# Antibody Fv design against the quinol monooxygenase YgiN

This site on the bacterial quinol monooxygenase YgiN posed a problem of mixed chemistry: an antibody had to cover nonpolar side chains from helices and strands while accommodating the polar and charged groups around them. All structures and outcomes here were computed, so statements about binding are predictions, not measurements.

Target sequence: MIKVIAKSFPKEGKVENILELSKELVKETLKENGCIKYEMYQDIKDPNVLIMIEEWETIEDLNSHMASEHFKRIVPKIGEYREKDSEISVCKKLI

Starting Fv: VH: QVQLLQSGAELVRPGSSVKISCKASGYDFTTNSMHWVKQRPGQGLEWIGQIFPVFDDTHYNGNFRDKATLTADKSSSTAYMHLSSLTSEDSAVYFCARSKPFLSPFDYWGQGTLVTVSA VL: DIQMTQSPASLSVSVGETVTITCRASENIYNYLIWYQQKQGKSPQLLVYAASKLADGVPSRFSGSGSGTQYSLKINSLQSEDFGSYYCQHYDPFGATFGAGTKLEIK

Predicted structure:
Amino acid sequence: MIKVIAKSFPKEGKVENILELSKELVKETLKENGCIKYEMYQDIKDPNVLIMIEEWETIEDLNSHMASEHFKRIVPKIGEYREKDSEISVCKKLI
Amino acid sequence: QVQLLQSGAELVRPGSSVKISCKASGYDFTTNSMHWVKQRPGQGLEWIGQIFPVFDDTHYNGNFRDKATLTADKSSSTAYMHLSSLTSEDSAVYFCARSKPFLSPFDYWGQGTLVTVSA
Amino acid sequence: DIQMTQSPASLSVSVGETVTITCRASENIYNYLIWYQQKQGKSPQLLVYAASKLADGVPSRFSGSGSGTQYSLKINSLQSEDFGSYYCQHYDPFGATFGAGTKLEIK
């Protein structure tokens, strides 16, 4: 099991633009084999920080996700609304 | 500071093998990808393959599948490339390069390792 | 298989000129396109990623553009330190493909 925590930093006033694109991304991603969890959260203390929490069965499932049509089409569009590059942590479970 | 330090130049005979190292420092080696790139004298860049060390996940250019083997030693933060059955066509400079996860560019490169295959 | 066709193969130009280098992909690559600079005897260095985003420390005289299958790198008001080779690259989770390169030489 692979955990991914991805923080993104919207441009001022662009949170909703990212959320709209993310709805389709989440919908299509949840159909993928090996997708255990794919959910977007907002930081309570800083509403301009969005967090995607992902769980994948295998590294091959995560690689297939990044090669998918919906990922390749949607993720660059989300990137146009970001102030800076996302901060991504790829984790394994310890406890 | 992120740094990739490659092993020194190699002069080898045809039919032999060689193992090149790339020692990483200044970042988490295990959760970033390492790539290997070939450049023959006066020629362009050719991608050989990649390794994602935490999972030992490897992908190769089809032209190198029977030539190169990529490994990583997580405890020493060192990536290795083993080249087998060397010919004069394998004479080149070989670079290691890092990418962050998730379709990131090669943002840091090693200094290159010259391999010369000579009878 | 995605093929990258880079042109021109070489240019002989003077300081102060404006240069455009192109890279064509065999299919839509969704702006997953990178540009590198390599000075003679040195390792490549990242210039542009995501088709149009400048890497940290890259002068603003460099710009990347394009979409779909057609991408360009533009160098405005060329400086003496800009001579060398330039490579485009497509990348995905399974690998990378470089263009053949463009050698930029002093006239």

Numbering is sequential along each chain. Antibody residues are marked HC (heavy chain) or LC (light chain), and unmarked residues belong to the target. Each variant was compared with the parent sequence, the best design up to that point.

In the starting model, HC F102 lay against V4, L62, M66, I88 and V90, with HC L103 on F71. CDR-H2 covered I2, I59 and V90 and hydrogen-bonded to N63. The light chain reached the helical residues from N63 to P76, as well as D85 in a loop.

Variant 1. LC Y32M, in CDR-L1, was predicted to bind much more weakly. The tyrosine had rested against K72 and P76, and with methionine the antibody could not be placed reliably. A flat ring may suit the proline and the lysine's hydrocarbon stem better than a flexible chain does.

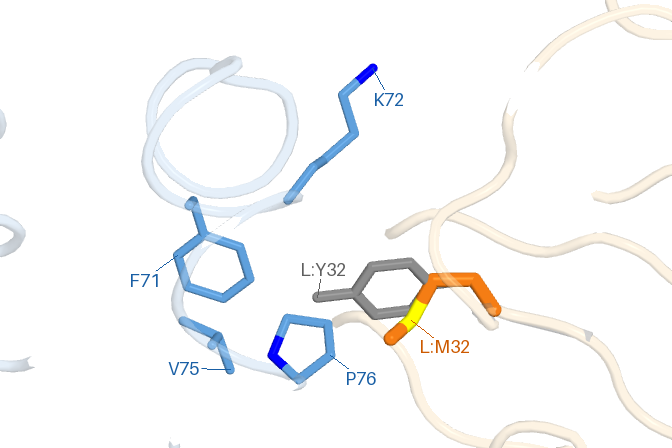
LC Y32M laid onto the parent's pose near F71, K72, V75 and P76, with the old side chain gray, the new one orange and target residues blue. Only one of the repeated predictions is pictured each time, with dashes for its possible hydrogen bonds; the text counts only contacts that most of the models share.

Variant 2. LC F94A, in CDR-L3, decreased predicted affinity. Phenylalanine had covered N63 and A67, whereas alanine made no lasting contact. A methyl group was probably too short to reach this helix.

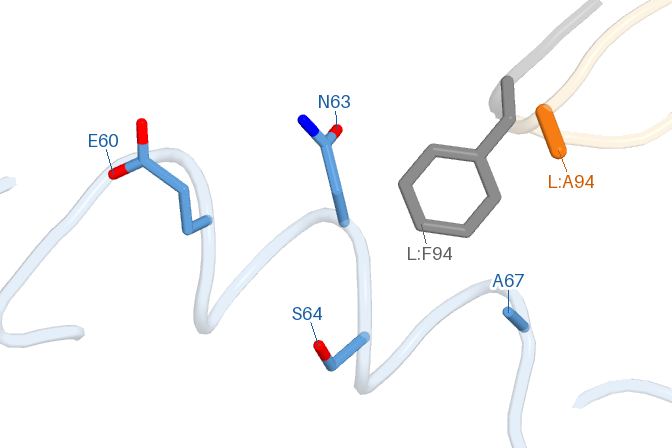
LC F94A with target residues E60, N63, S64 and A67.

Variant 3. HC T31N/T58I had a positive predicted effect and became the parent sequence. In CDR-H1, threonine had only grazed V90, while asparagine lay against it and hydrogen-bonded to its backbone. HC position 58, in CDR-H2, had no stable target contact with either residue. HC F55 also gained contact with K92, and HC F102 with F71. The backbone bond was a plausible contributor, but neither mutation was tested alone.

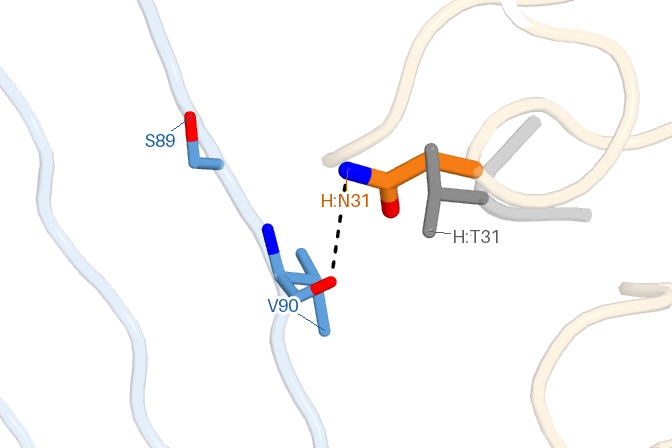
HC T31N with target residues S89 and V90.

Variant 4. HC F55Y/D57Y/F102S was predicted to bind far more weakly. In CDR-H2, HC Y55 gave up I59 but hydrogen-bonded to the C91 backbone. HC Y57 kept the aspartate's contacts with I59 and N63 and removed a negative charge near E60. In CDR-H3, HC S102 retained only I88 from the broad nonpolar patch that phenylalanine had covered. Uncovering that patch probably outweighed any polar gains, although the mutations were not separated.

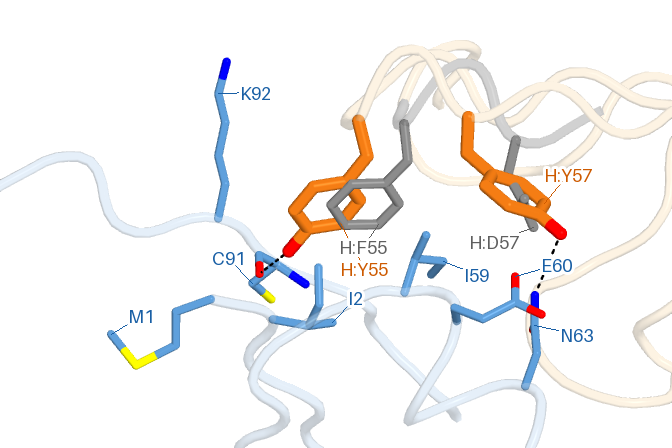
HC F55Y/D57Y with target residues including I2, I59, E60, N63, C91 and K92.

Variant 5. With HC P101L and LC Y30D, predicted affinity fell sharply. The CDR-H3 proline had contacted V90, and the CDR-L1 tyrosine had lain along K72 and R73. No dependable pose emerged for the variant. Losing the proline's rigidity or the tyrosine's broad face could each have been responsible, even though aspartate looked electrostatically suited to those basic residues.

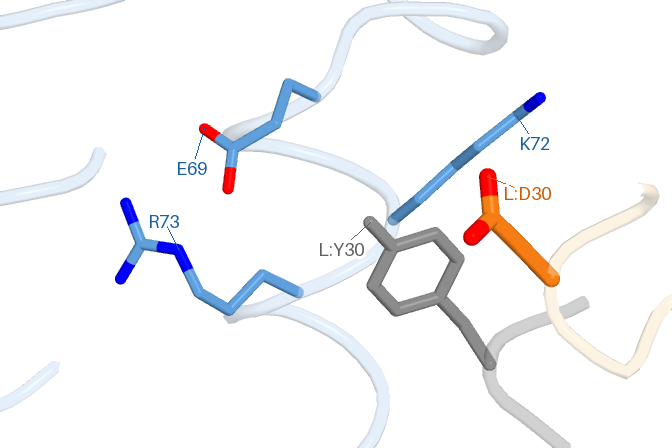
LC Y30D with target residues E69, K72 and R73.

Variant 6. HC F102L was predicted to bind more tightly and was carried forward. Leucine kept M66, I88 and V90 but no longer reached V4, L62 or F71. Its neighbor HC L103 gained M66, while HC F52 lost I59. The narrower coverage did not itself explain the improvement, but a smaller nonpolar side chain may have let CDR-H3 settle more comfortably.

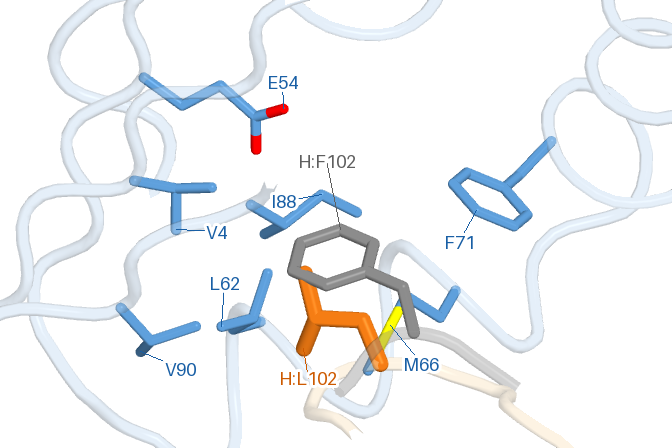
HC F102L with target residues including V4, L62, M66, F71, I88 and V90.

Variant 7. The predicted effect of LC Y30K was strongly negative. Lysine formed a salt bridge with E69 and still touched K72, but lost the tyrosine's contact with R73. HC L102 also left V90, and framework residue LC Y49 no longer lay against D85. The salt bridge apparently could not make up for removing a ring and placing a positive charge beside basic residues.

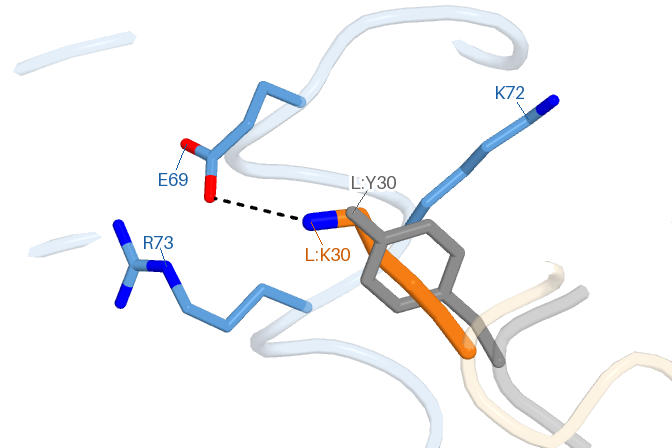
LC Y30K with target residues E69, K72 and R73.

Variant 8. Predicted affinity decreased with HC H59Y and LC P93I. In CDR-H2, tyrosine hydrogen-bonded to N63, which histidine had only brushed in the parent. In CDR-L3, isoleucine kept the proline's contacts with N63 and M66 but lost A67, and HC L102 slipped off V90. The proline may have held the loop in a shape that fitted the helix, though its role was not isolated.

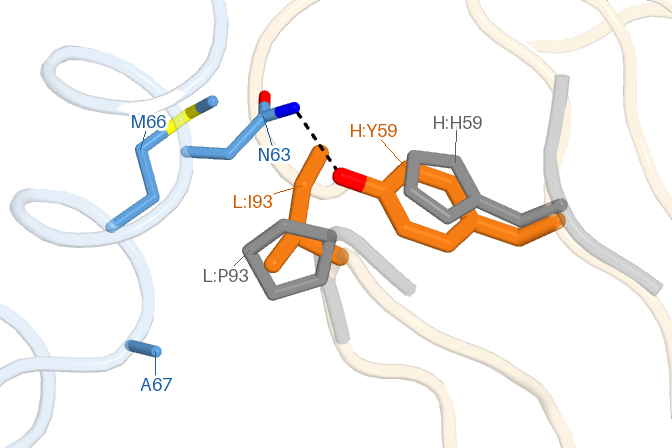
LC P93I and HC H59Y with target residues N63, M66 and A67.

Variant 9. HC N31R/L103F was predicted to bind much more weakly. Arginine lost the hydrogen bond to the V90 backbone and found no other steady partner. HC F103 touched M66 and F71, just as leucine had. The lost bond or crowding by the larger ring might have mattered, but the contacts did not clearly account for so large a drop.

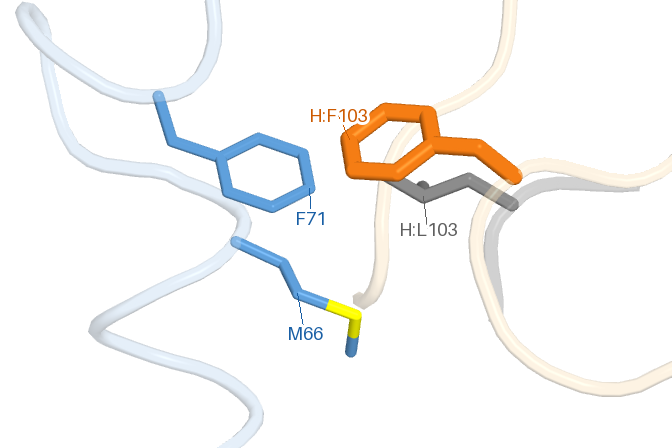
HC L103F with target residues M66 and F71.

Variant 10. HC N31A/F55L/L102I had a large negative predicted effect. In the parent, HC N31 had bonded to the V90 backbone, HC F55 had spanned I2, I59, V90 and K92, and HC L102 had covered M66, I88 and V90. The variant's binding mode was too uncertain to interpret. Every mutation altered a contact with V90, so their effects may have compounded.

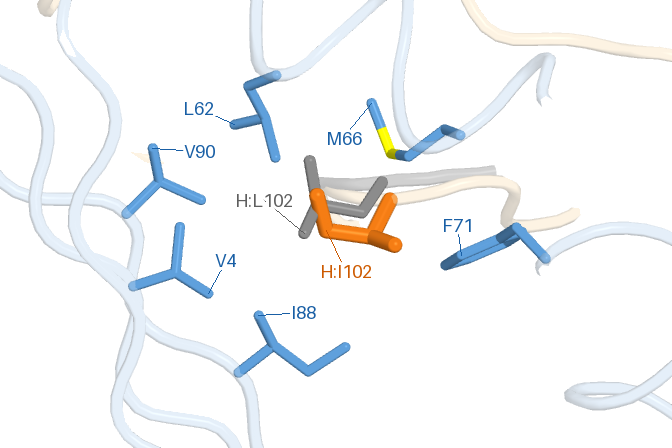
HC L102I with target residues including M66, I88 and V90.

Variant 11. For HC N31V/D57S/L102F, predicted affinity was far lower. Valine made no persistent contact, and serine only skimmed I59, E60 and N63, losing the aspartate's hydrogen bond to N63. The restored phenylalanine covered I59, L62, M66 and V90 but not I88. The result agreed with the preference for leucine in variant 6, although the lost hydrogen bonds may also have contributed.

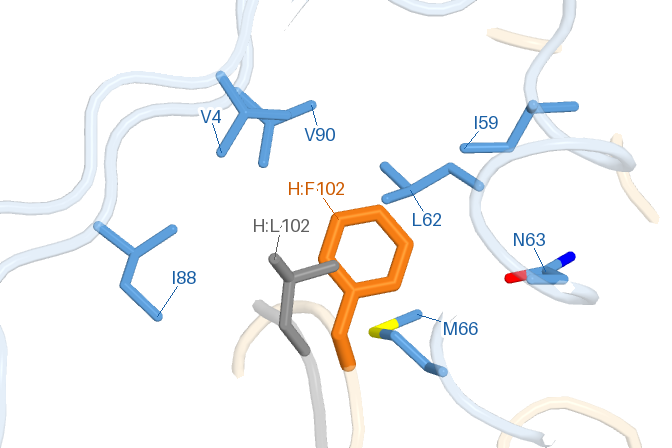
HC L102F with target residues including I59, L62, M66, I88 and V90.

Variant 12. HC S104P, in CDR-H3, was predicted to bind more weakly. Neither residue contacted the target steadily, but neighboring HC L103 moved from M66 and F71 to I88. Proline restricts the backbone and probably reshaped the loop, showing how a position without contacts can still matter.

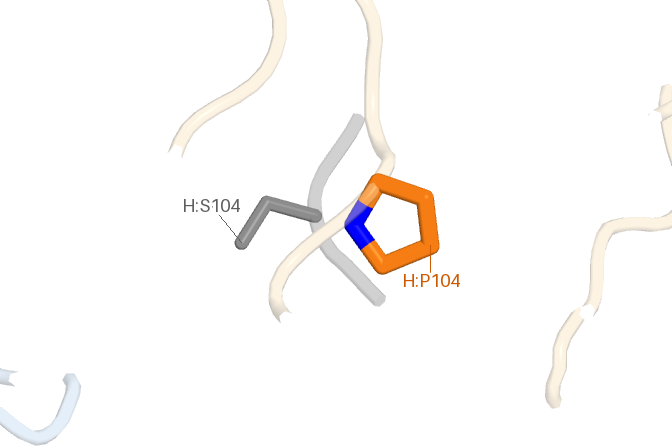
HC S104P, with no target residue close enough to be drawn.

Variant 13. HC N31V with LC N31K/Y32F increased predicted affinity and became the parent sequence. In CDR-L1, lysine formed a salt bridge with E80 where asparagine had lacked a partner. Phenylalanine kept the tyrosine's contacts with K72 and P76 and added F71, while HC F52 regained I59. HC V31 only grazed V90, so the earlier backbone bond was dispensable in this combination. The light-chain changes were the likelier source of the gain, but neither was tested alone.

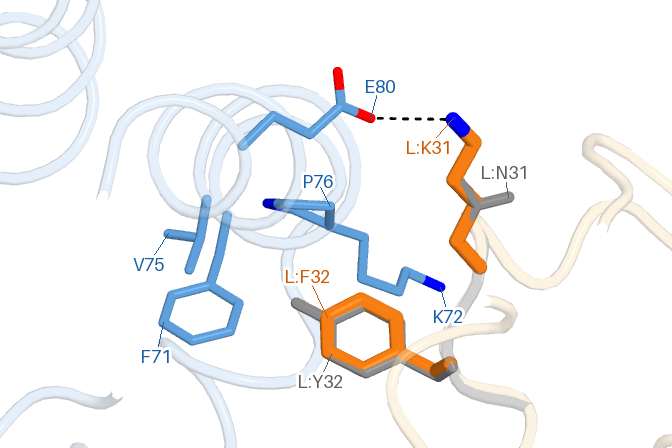
LC N31K/Y32F with target residues F71, K72, V75, P76 and E80.

Variant 14. HC H59T/L102V with LC F94S was predicted to bind far more weakly. In the parent, HC H59 had brushed N63, LC F94 had rested on it, and HC L102 had covered M66, I88 and V90. The model could not settle on a position for the variant. Shrinking all these side chains probably removed too much surface, in keeping with variant 2.

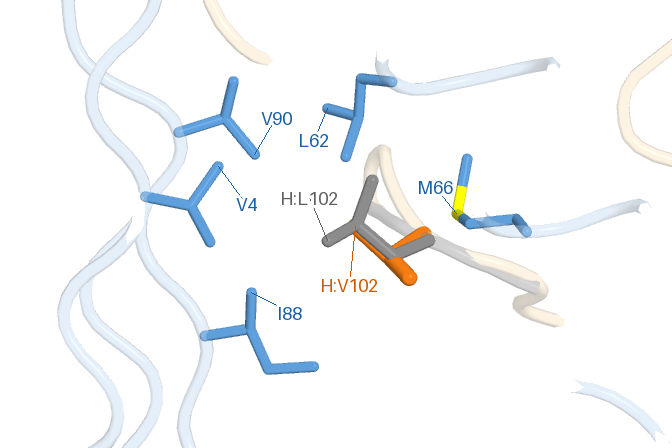
HC L102V with target residues V4, L62, M66, I88 and V90.

Variant 15. HC L102K had a negative predicted effect. Lysine kept M66 and I88 and reached E54 for a salt bridge, but lost V90. Its hydrocarbon stem could partly stand in for leucine, yet bringing a charge into such nonpolar surroundings probably cost more than the salt bridge returned.

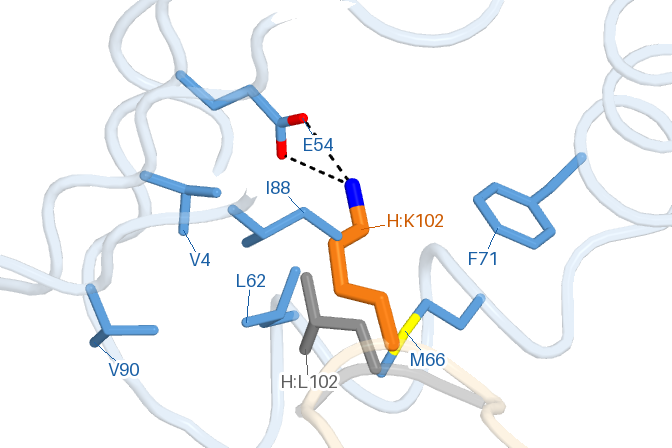
HC L102K with target residues including E54, M66, I88 and V90.

Variant 16. HC D57E/L102V with LC P93E greatly decreased predicted affinity, and the antibody adopted a different pose. HC E57 lost the aspartate's contacts with I59 and N63. HC V102 left M66 and I88 to lie against I59, L62, N63 and V90, with its backbone hydrogen-bonded to N63. LC E93 only grazed V90, away from the helix that proline had covered. With the whole interface shifted, no single mutation could be blamed.

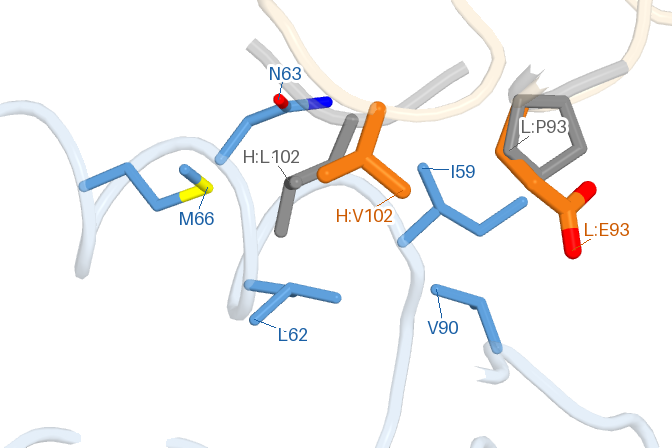
HC L102V and LC P93E, with the old binder laid onto the new pose, near I59, L62, N63, M66 and V90.

The best design overall was variant 13, carrying HC T31V/T58I/F102L and LC N31K/Y32F relative to the start. It was predicted to bind much more tightly than the starting Fv, and its interface was modelled with confidence.

Final Fv: VH: QVQLLQSGAELVRPGSSVKISCKASGYDFTVNSMHWVKQRPGQGLEWIGQIFPVFDDIHYNGNFRDKATLTADKSSSTAYMHLSSLTSEDSAVYFCARSKPLLSPFDYWGQGTLVTVSA VL: DIQMTQSPASLSVSVGETVTITCRASENIYKFLIWYQQKQGKSPQLLVYAASKLADGVPSRFSGSGSGTQYSLKINSLQSEDFGSYYCQHYDPFGATFGAGTKLEIK

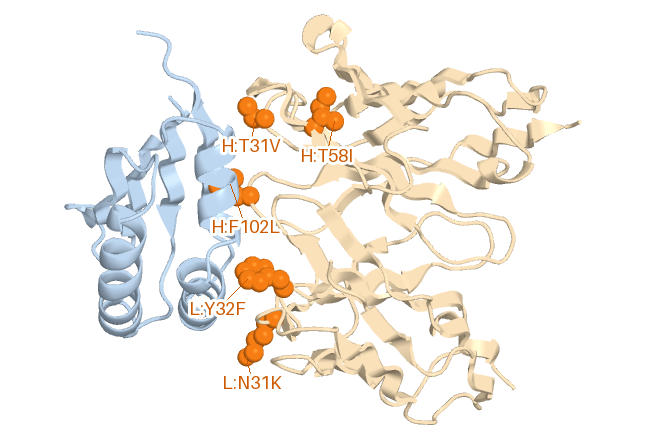
The whole final complex, with the target pale blue, the binder pale orange and side chains that differ from the start shown as orange spheres.

The predictions favored a nonpolar CDR-H3, with leucine at HC 102 against M66, I88 and V90, flanked by HC P101 on V90 and HC L103 on M66 and F71. Around it they favored rings: LC Y30 along K72 and R73, an aromatic residue at LC 32 against K72 and P76, and LC F94 on N63. The best design also kept HC F52 and HC F55 over I59 and LC P93 against the helix, though these were never changed alone. Its polar contacts included HC D57 with N63, LC K31 with E80, LC Y49 with D85 and LC K53 with the G79 backbone.

The predictions argued against replacing the light-chain rings with small or flexible side chains, putting a positive charge at HC 102, or introducing proline at HC 104. A new salt bridge accompanied a predicted gain where it was added at an unused position, but not where it replaced a side chain that already fitted against the target.